The target is a bacterial STAS domain-containing protein.

Target sequence: MTLSIVKRDQWLHFTGVLNRDTLMLYSPFTLLNDASGEIRFNLAELTAIDTAGLAWLLQQLAQAKQRGVVIALCNVPKQLLSLADVTAVRPLLPISD

Starting minibinder sequence: QKLPKYREGSHTVETLKGNLKRATVTFKYYDEDDNLLKETKDDLTFKSKKPVNKTIYFFRKPQ

Folding the sequences together gives this model.
């Protein structure tokens, strides 16, 4: 069980599991420190996510908003949509094609 | 400086007025001796017709 996040150009590519355990591999999270404009999260290779992963995404959205960085979520897995629906934060997710 | 070893957190959705909602995300980061190294609190506002007022704790402390 692991997590890889790789920044290439204006993309972050997520691979693996985004949960309360794997998030520690990216604490502190530095890949957006120099970001500007629109950053796209490619979630196509996420295989699992829990509520800690969702909360982490919300944190990234809030911090990016404060800096004027726009995040778009691409290839959003159904598990993430279900978690967002159950926790009532689905309207916050900036889902893109 | 000590590196964080684990974190705990929560997110809360509360109704401010009518359909206006606020999500608050809190993370607390701890070292291996359980000292609090950092705490973050981030807010996002949004509109939703869902009647919500809930807190979700998503804490995991390694044993």
């Amino acid at each position: 069980m692991t997590l890889s996040i790789v920044k290439r150009d204006q993309w972050l590519h997520f691979t693996g599991v985004l949960n309360r355990d794997t998030l520690m591999l990216y604490s502190p999270f530095t890949l957006l420190n120099d970001a500007s404009g629109e950053i796209r999260f490619n979630l196509a290779e996420l295989t699992a996510i829990d509520t800690a992963g969702l909360a982490w995404l919300l944190q990234q959205l809030a911090q990016a908003k404060q800096r004027g960085v726009v995040i778009a979520l691409c290839n959003v897995p159904k598990q993430l949509l279900s978690l967002a629906d159950v926790t009532a934060v689905r309207p916050l997710l900036p889902i893109s094609d | 400086q000590k590196l964080p070893k684990y974190r705990e957190g929560s997110h809360t959705v509360e109704t401010l007025k009518g359909n206006l909602k606020r999500a608050t995300v809190t993370f607390k980061y701890y070292d291996e001796d359980d000292n609090l190294l950092k705490e973050t609190k981030d807010d996002l506002t949004f509109k939703s017709k869902k009647p919500v007022n809930k807190t979700i704790y998503f804490f995991r402390k390694p044993q």

All structures and binding effects described here are computed, not measured.

The first design combines the binder mutations Pro4Thr and Phe27Leu, and is predicted to bind far worse than the start. On strand 2, Phe27 lies against the target's helical residues Ala55, Trp56 and Gln59, of which leucine keeps only Gln59. Binder loop position 4 makes only glancing contact before and after, and the binder's Arg7 loses target Met24. The missing ring is a plausible cause, though the two mutations are not separated. The start remains the running best.

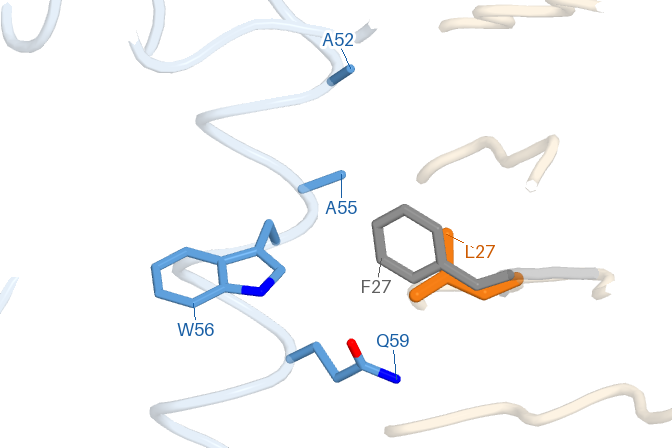
Phe27Leu, with the old side chain in gray, the new one in orange, and target Ala52, Ala55, Trp56 and Gln59 in blue. Only one of the repeated predictions is pictured each time, with dashes for its possible hydrogen bonds; some don't hold up in repeat predictions, and the text doesn't count them.

Lys5Arg, on strand 1, is predicted to be neutral. Both positively charged side chains merely graze target Met24, which suggests that this position contributes little to the interface. The binder's Arg7 loses its packing against target Leu23 at no apparent cost. The mutation is not kept.

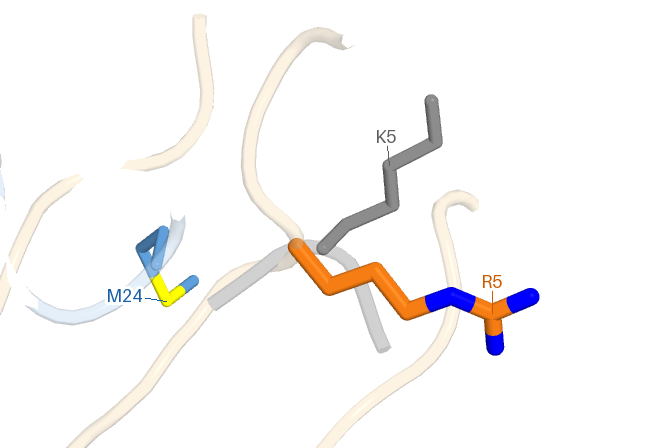
Lys5Arg beside target Met24.

Arg7Phe and Arg60Ser together are predicted to be beneficial. On strand 1, Arg7 hydrogen-bonds to the backbone of target Leu23 and rests against Leu23 and Met24. Phenylalanine gives up the bond but extends the packing to target Arg20 and Ala52, so a broad nonpolar ring may suit this patch better. In the binder's terminal loop, Ser60 only brushes target Arg20, where Arg60 made firmer contact. This comparison cannot divide the credit, and both mutations enter the running best.

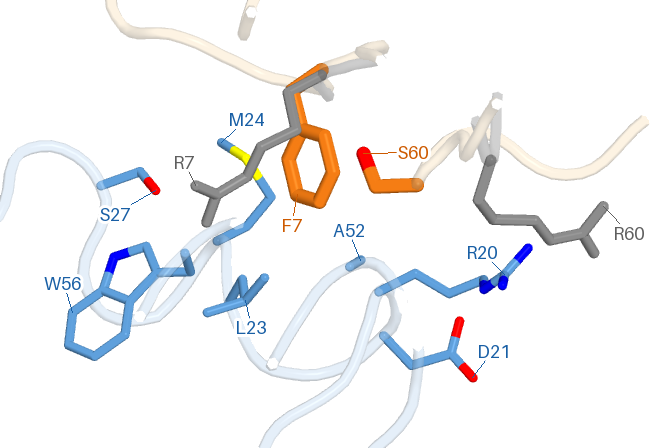
Arg7Phe and Arg60Ser, with target residues including Arg20, Leu23, Met24 and Ala52.

The loop mutation Lys50Thr is predicted to be tolerated, with no clear gain. Lysine donates a hydrogen bond to the backbone of target Asp85 and leans on Ala88, whereas threonine scarcely reaches Ala88. The bond seems to be worth little, perhaps because water can satisfy the same groups. Lys50 stays.

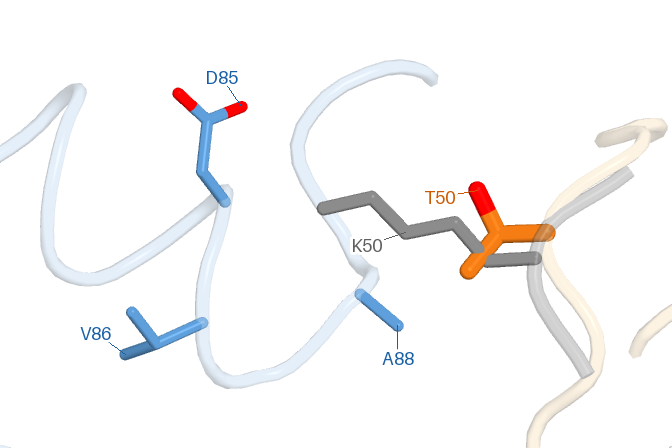
Lys50Thr near target Asp85, Val86 and Ala88.

For Tyr29Asn, on strand 2, the predicted effect is strongly negative. Tyrosine sits against Ser27 in a target loop, and the shorter, more polar asparagine makes no lasting contact. Elsewhere, binder Pro4 loses target Met24, and binder Phe46 loses target Ala88 and Val89. The ring may therefore help seat the sheet as a whole, and Tyr29 is retained.

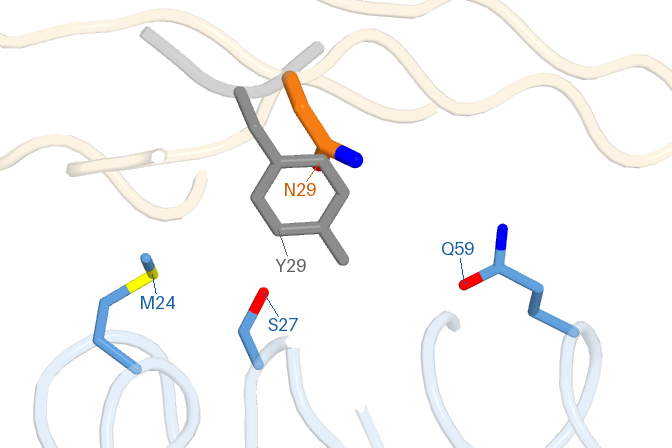
Tyr29Asn with target Met24, Ser27 and Gln59.

A design carrying Val25Gln and Lys50Ile is expected to be a much weaker binder than the running best. Val25, on strand 2, meets target Ala55 and Leu58. Glutamine stays on Ala55 and hydrogen-bonds to its backbone, but loses Leu58. Binder Ile50 gives up the bond to target Asp85. Since threonine loses that bond harmlessly, the likelier cause is the polar glutamine on a nonpolar patch, although neither mutation is tested alone. Both are dropped.

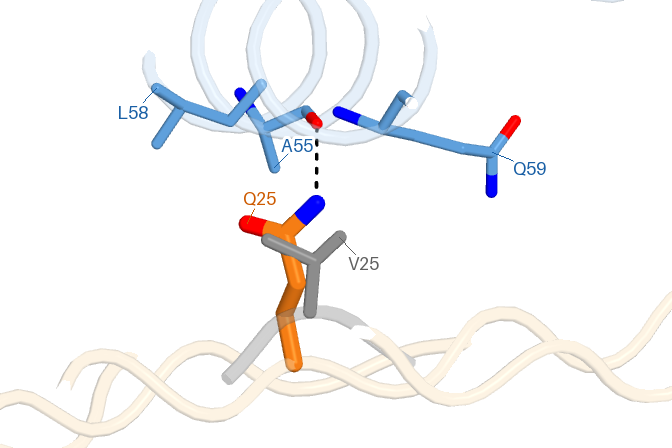
Val25Gln with target Ala55, Leu58 and Gln59.

Pairing Phe27Val with Asp42Leu is predicted to be severely damaging. In the running best, Phe27 covers target Ala55, Trp56 and Gln59, while Asp42 on strand 3 touches target Ala62. The variant cannot be placed reliably on the target, so its contacts are unknown. The outcome fits a need for the ring at position 27, but Asp42Leu may also contribute. Neither mutation is carried forward.

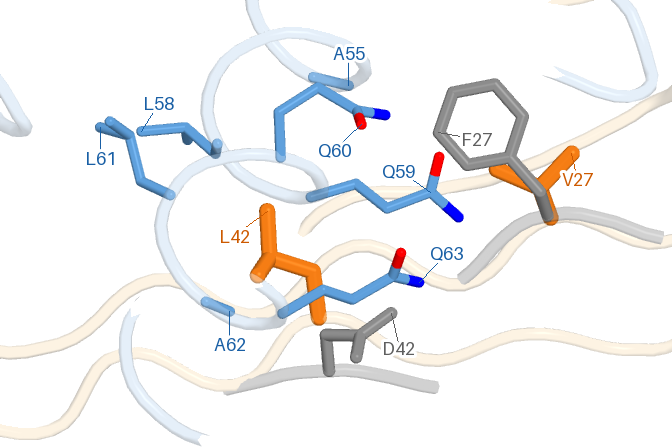
Phe27Val and Asp42Leu, overlaid on the running best's pose, with target residues including Ala55, Gln59 and Ala62.

With Phe59Ser, on strand 4, the design is predicted to bind better. A bulky hydrophobic side chain becomes a small polar one, yet both only skim target Arg20. Binder Ser60 settles against that arginine, while binder Phe46 loses target Ala88 and Val89, and binder Lys50 also loses Ala88. These contacts do not clearly explain the gain. Ser59 joins Phe7 and Ser60 in the running best.

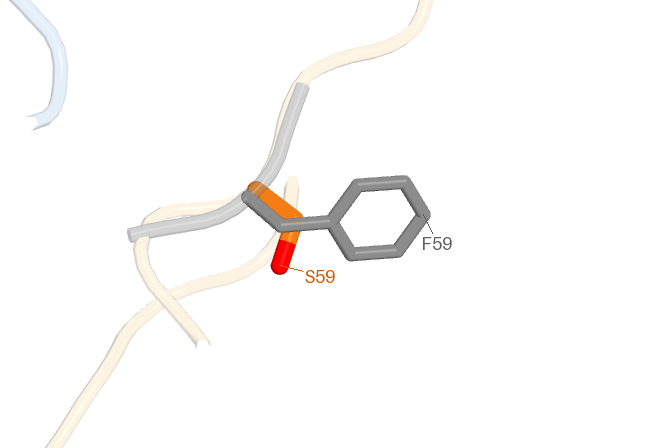
Phe59Ser, with no target residue near enough to be drawn.

Lys50Tyr leaves predicted binding about the same. The hydrogen bond to the backbone of target Asp85 disappears, and the tyrosine ring finds no stable contact in its place. As with threonine, this binder loop appears to manage without the bond or the positive charge. The running best is unchanged.

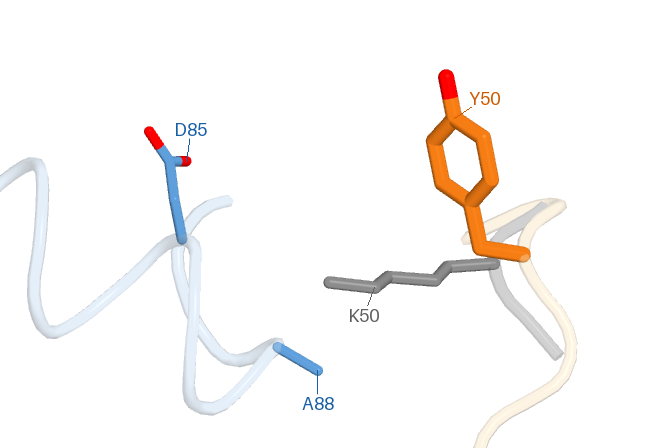
Lys50Tyr near target Asp85 and Ala88.

Phe58Ala, on strand 4, is predicted to be highly deleterious. Phenylalanine spans target Ala52 and Ala55, whereas alanine reaches only Ala52. The small target side chains probably leave room on the helix that a ring fills and a methyl group cannot. New contacts from binder His11 to target Leu54 and from binder Ile56 to target Thr87 do not compensate, so Phe58 stays.

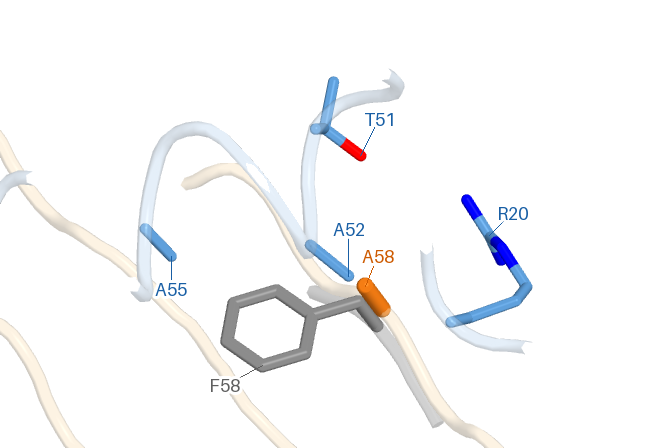
Phe58Ala with target Arg20, Thr51, Ala52 and Ala55.

Phe7Arg restores the starting residue on strand 1, and the result is expected to be a far weaker binder. Arginine hydrogen-bonds to target Ser27 and the Leu23 backbone and still lies along Leu23 and Met24, but it loses Arg20 and Ala52. This single mutation isolates the value of Phe7 in the running best. Broad aromatic packing appears to matter more here than added hydrogen bonds, and Phe7 is kept.

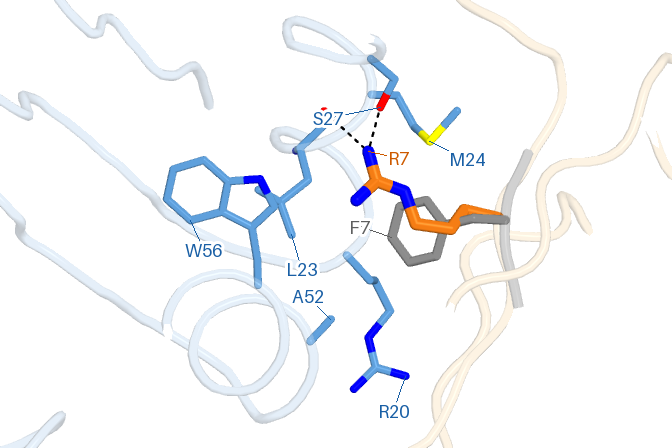
Phe7Arg among target Arg20, Leu23, Met24, Ser27, Ala52 and Trp56.

At the same position, Phe7Val is predicted to bind worse than the running best. Valine holds on to target Met24 but falls short of Arg20, Leu23 and Ala52. Binder Pro4 also loses Met24, and a new hydrogen bond from binder Tyr29 to target Gln59 does not make up the difference. Nonpolar character seems insufficient without the ring's reach, and the mutation is discarded.

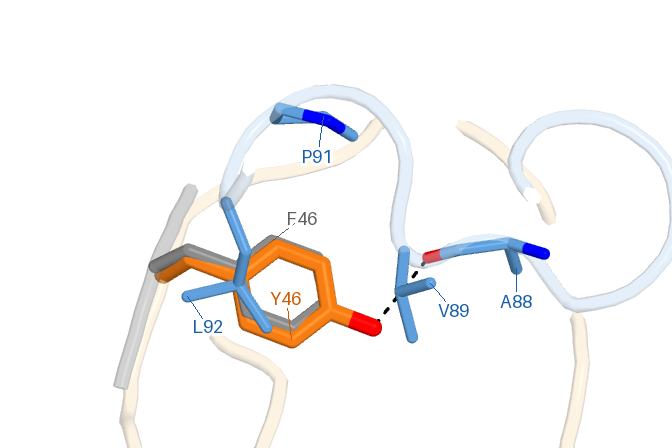
Phe7Val with target Arg20, Leu23, Met24 and Ala52.

The predicted effect of Phe46Tyr, on strand 3, is neutral. Tyrosine keeps the ring's contacts with target Pro91 and Leu92, adds Ala88 and Val89, and hydrogen-bonds to the Ala88 backbone. Among other shifts, binder Leu44 loses target Leu61 and binder Ser60 loses target Arg20. Those losses, or the cost of drawing a hydroxyl out of water, may offset the gains. Phe46 remains.

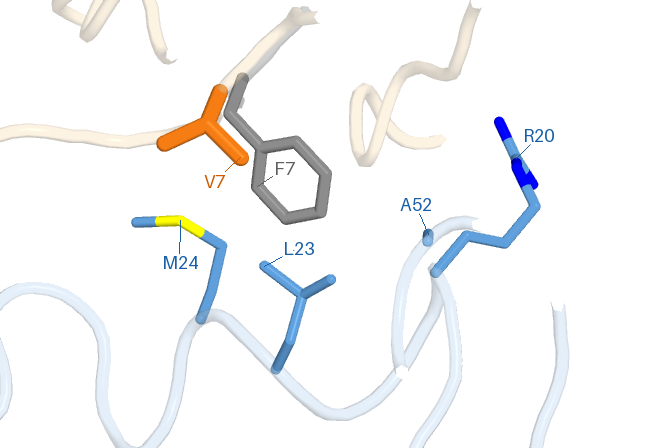
Phe46Tyr beside target Ala88, Val89, Pro91 and Leu92.

Lys50Leu is predicted to be tolerated, leaving the design about level with the running best. Leucine cannot form the lysine's bond to target Asp85 and has no persistent contact of its own. With small polar, aromatic and aliphatic replacements all faring alike, this loop position looks permissive. The mutation is not adopted.

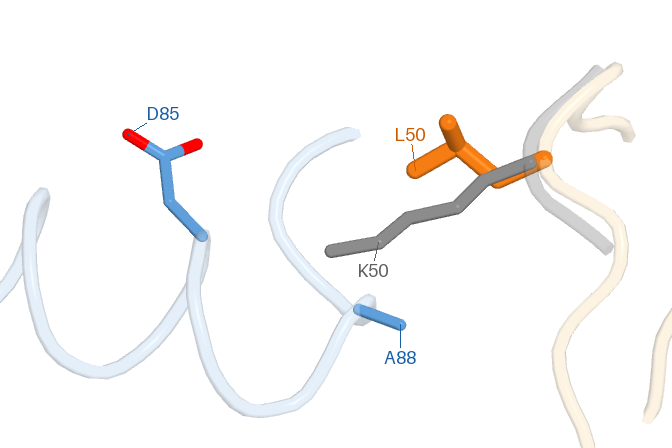
Lys50Leu near target Asp85 and Ala88.

His11Leu, on strand 1, is predicted to be advantageous. Histidine touches target Ala55 and Thr87, while leucine keeps Thr87 and trades Ala55 for Leu58. An aliphatic side chain plausibly matches this largely nonpolar helical surface better than a polar imidazole does. Binder Val13 also gains target Val89 and binder Phe46 regains target Ala88 and Val89, though binder Ser60 loses target Arg20. This design becomes the running best.

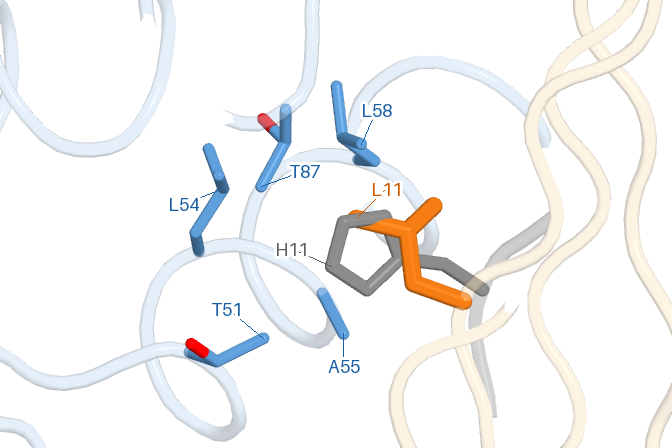
His11Leu among target Thr51, Leu54, Ala55, Leu58 and Thr87.

Val25Arg has a large negative predicted effect. Arginine hydrogen-bonds to the backbone of target Leu58 but gives up the valine's packing against Ala55 and Leu58. Binder Leu11, Val13 and Tyr29 also lose target Thr87, Val89 and Met24, respectively. A long, charged side chain probably fits poorly here and, as the glutamine design also suggests, a backbone bond is no substitute for compact nonpolar contact. Val25 is retained.

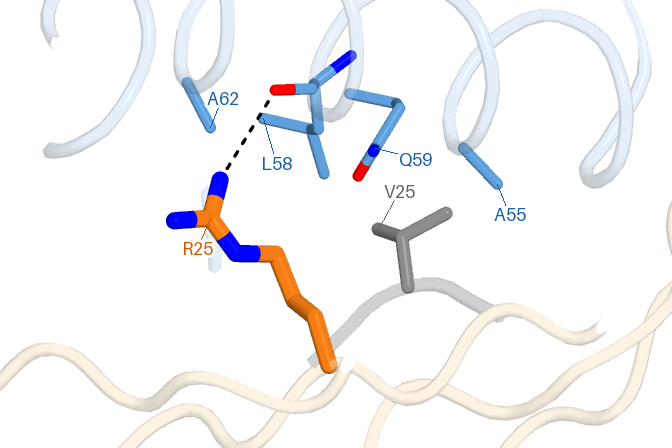
Val25Arg with target Ala55, Leu58, Gln59 and Ala62.

The design with Val13Tyr and Phe58Ile is predicted to bind much worse. On strand 1, Tyr13 keeps target Val89 and adds a hydrogen bond to the backbone of target Thr87, which binder Leu11 no longer touches. On strand 4, Ile58 keeps target Thr51 and Ala52 but loses Ala55. That loss echoes Phe58Ala, although the bulkier tyrosine could also be responsible. Neither mutation is kept.

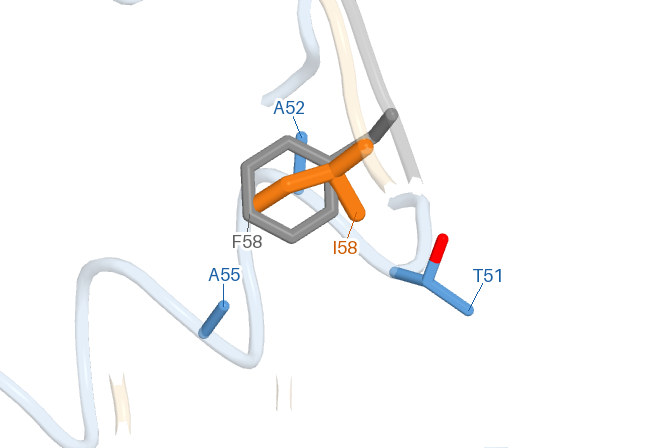
Phe58Ile with target Thr51, Ala52 and Ala55.

The best design in the series carries Arg7Phe, His11Leu, Phe59Ser and Arg60Ser. It is expected to be a far stronger binder than the start, and its interface is modelled with confidence.

Final sequence: QKLPKYFEGSLTVETLKGNLKRATVTFKYYDEDDNLLKETKDDLTFKSKKPVNKTIYFSSKPQ

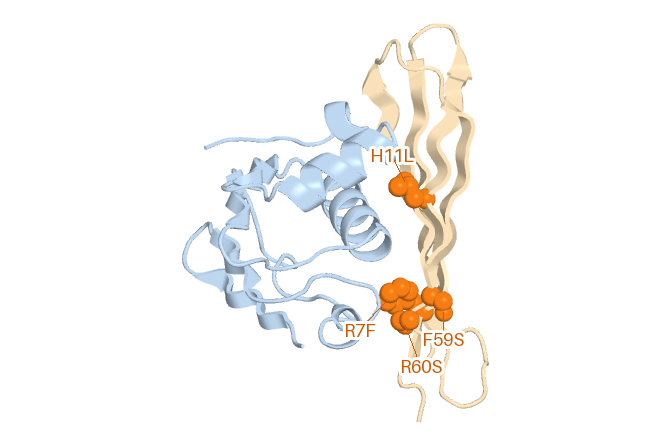
The final complex, with the target in pale blue, the binder in pale orange, and side chains that differ from the start as orange spheres.

The predictions favor a binder that lays nonpolar side chains from its strands across the target's helices and the patch around target Met24. At binder position 7 they prefer phenylalanine, which spans target Arg20, Leu23, Met24 and Ala52. They also favor rings at binder Phe58, over target Thr51, Ala52 and Ala55, and at binder Tyr29, against target Met24 and Ser27. Binder Phe27 probably belongs in this group, though it is only ever changed alongside another residue. Around target Leu58, the preference is for aliphatic side chains, with leucine at binder position 11 and a compact valine at 25.

Binder position 46 accepts phenylalanine or tyrosine against target Pro91 and Leu92, position 5 accepts lysine or arginine, and position 50 takes varied chemistry. Serine is preferred to phenylalanine at binder position 59, for reasons the contacts leave unclear. The predictions argue against shrinking the interface rings and against trading nonpolar packing at binder positions 7 and 25 for polar or charged side chains, even ones that form a new hydrogen bond.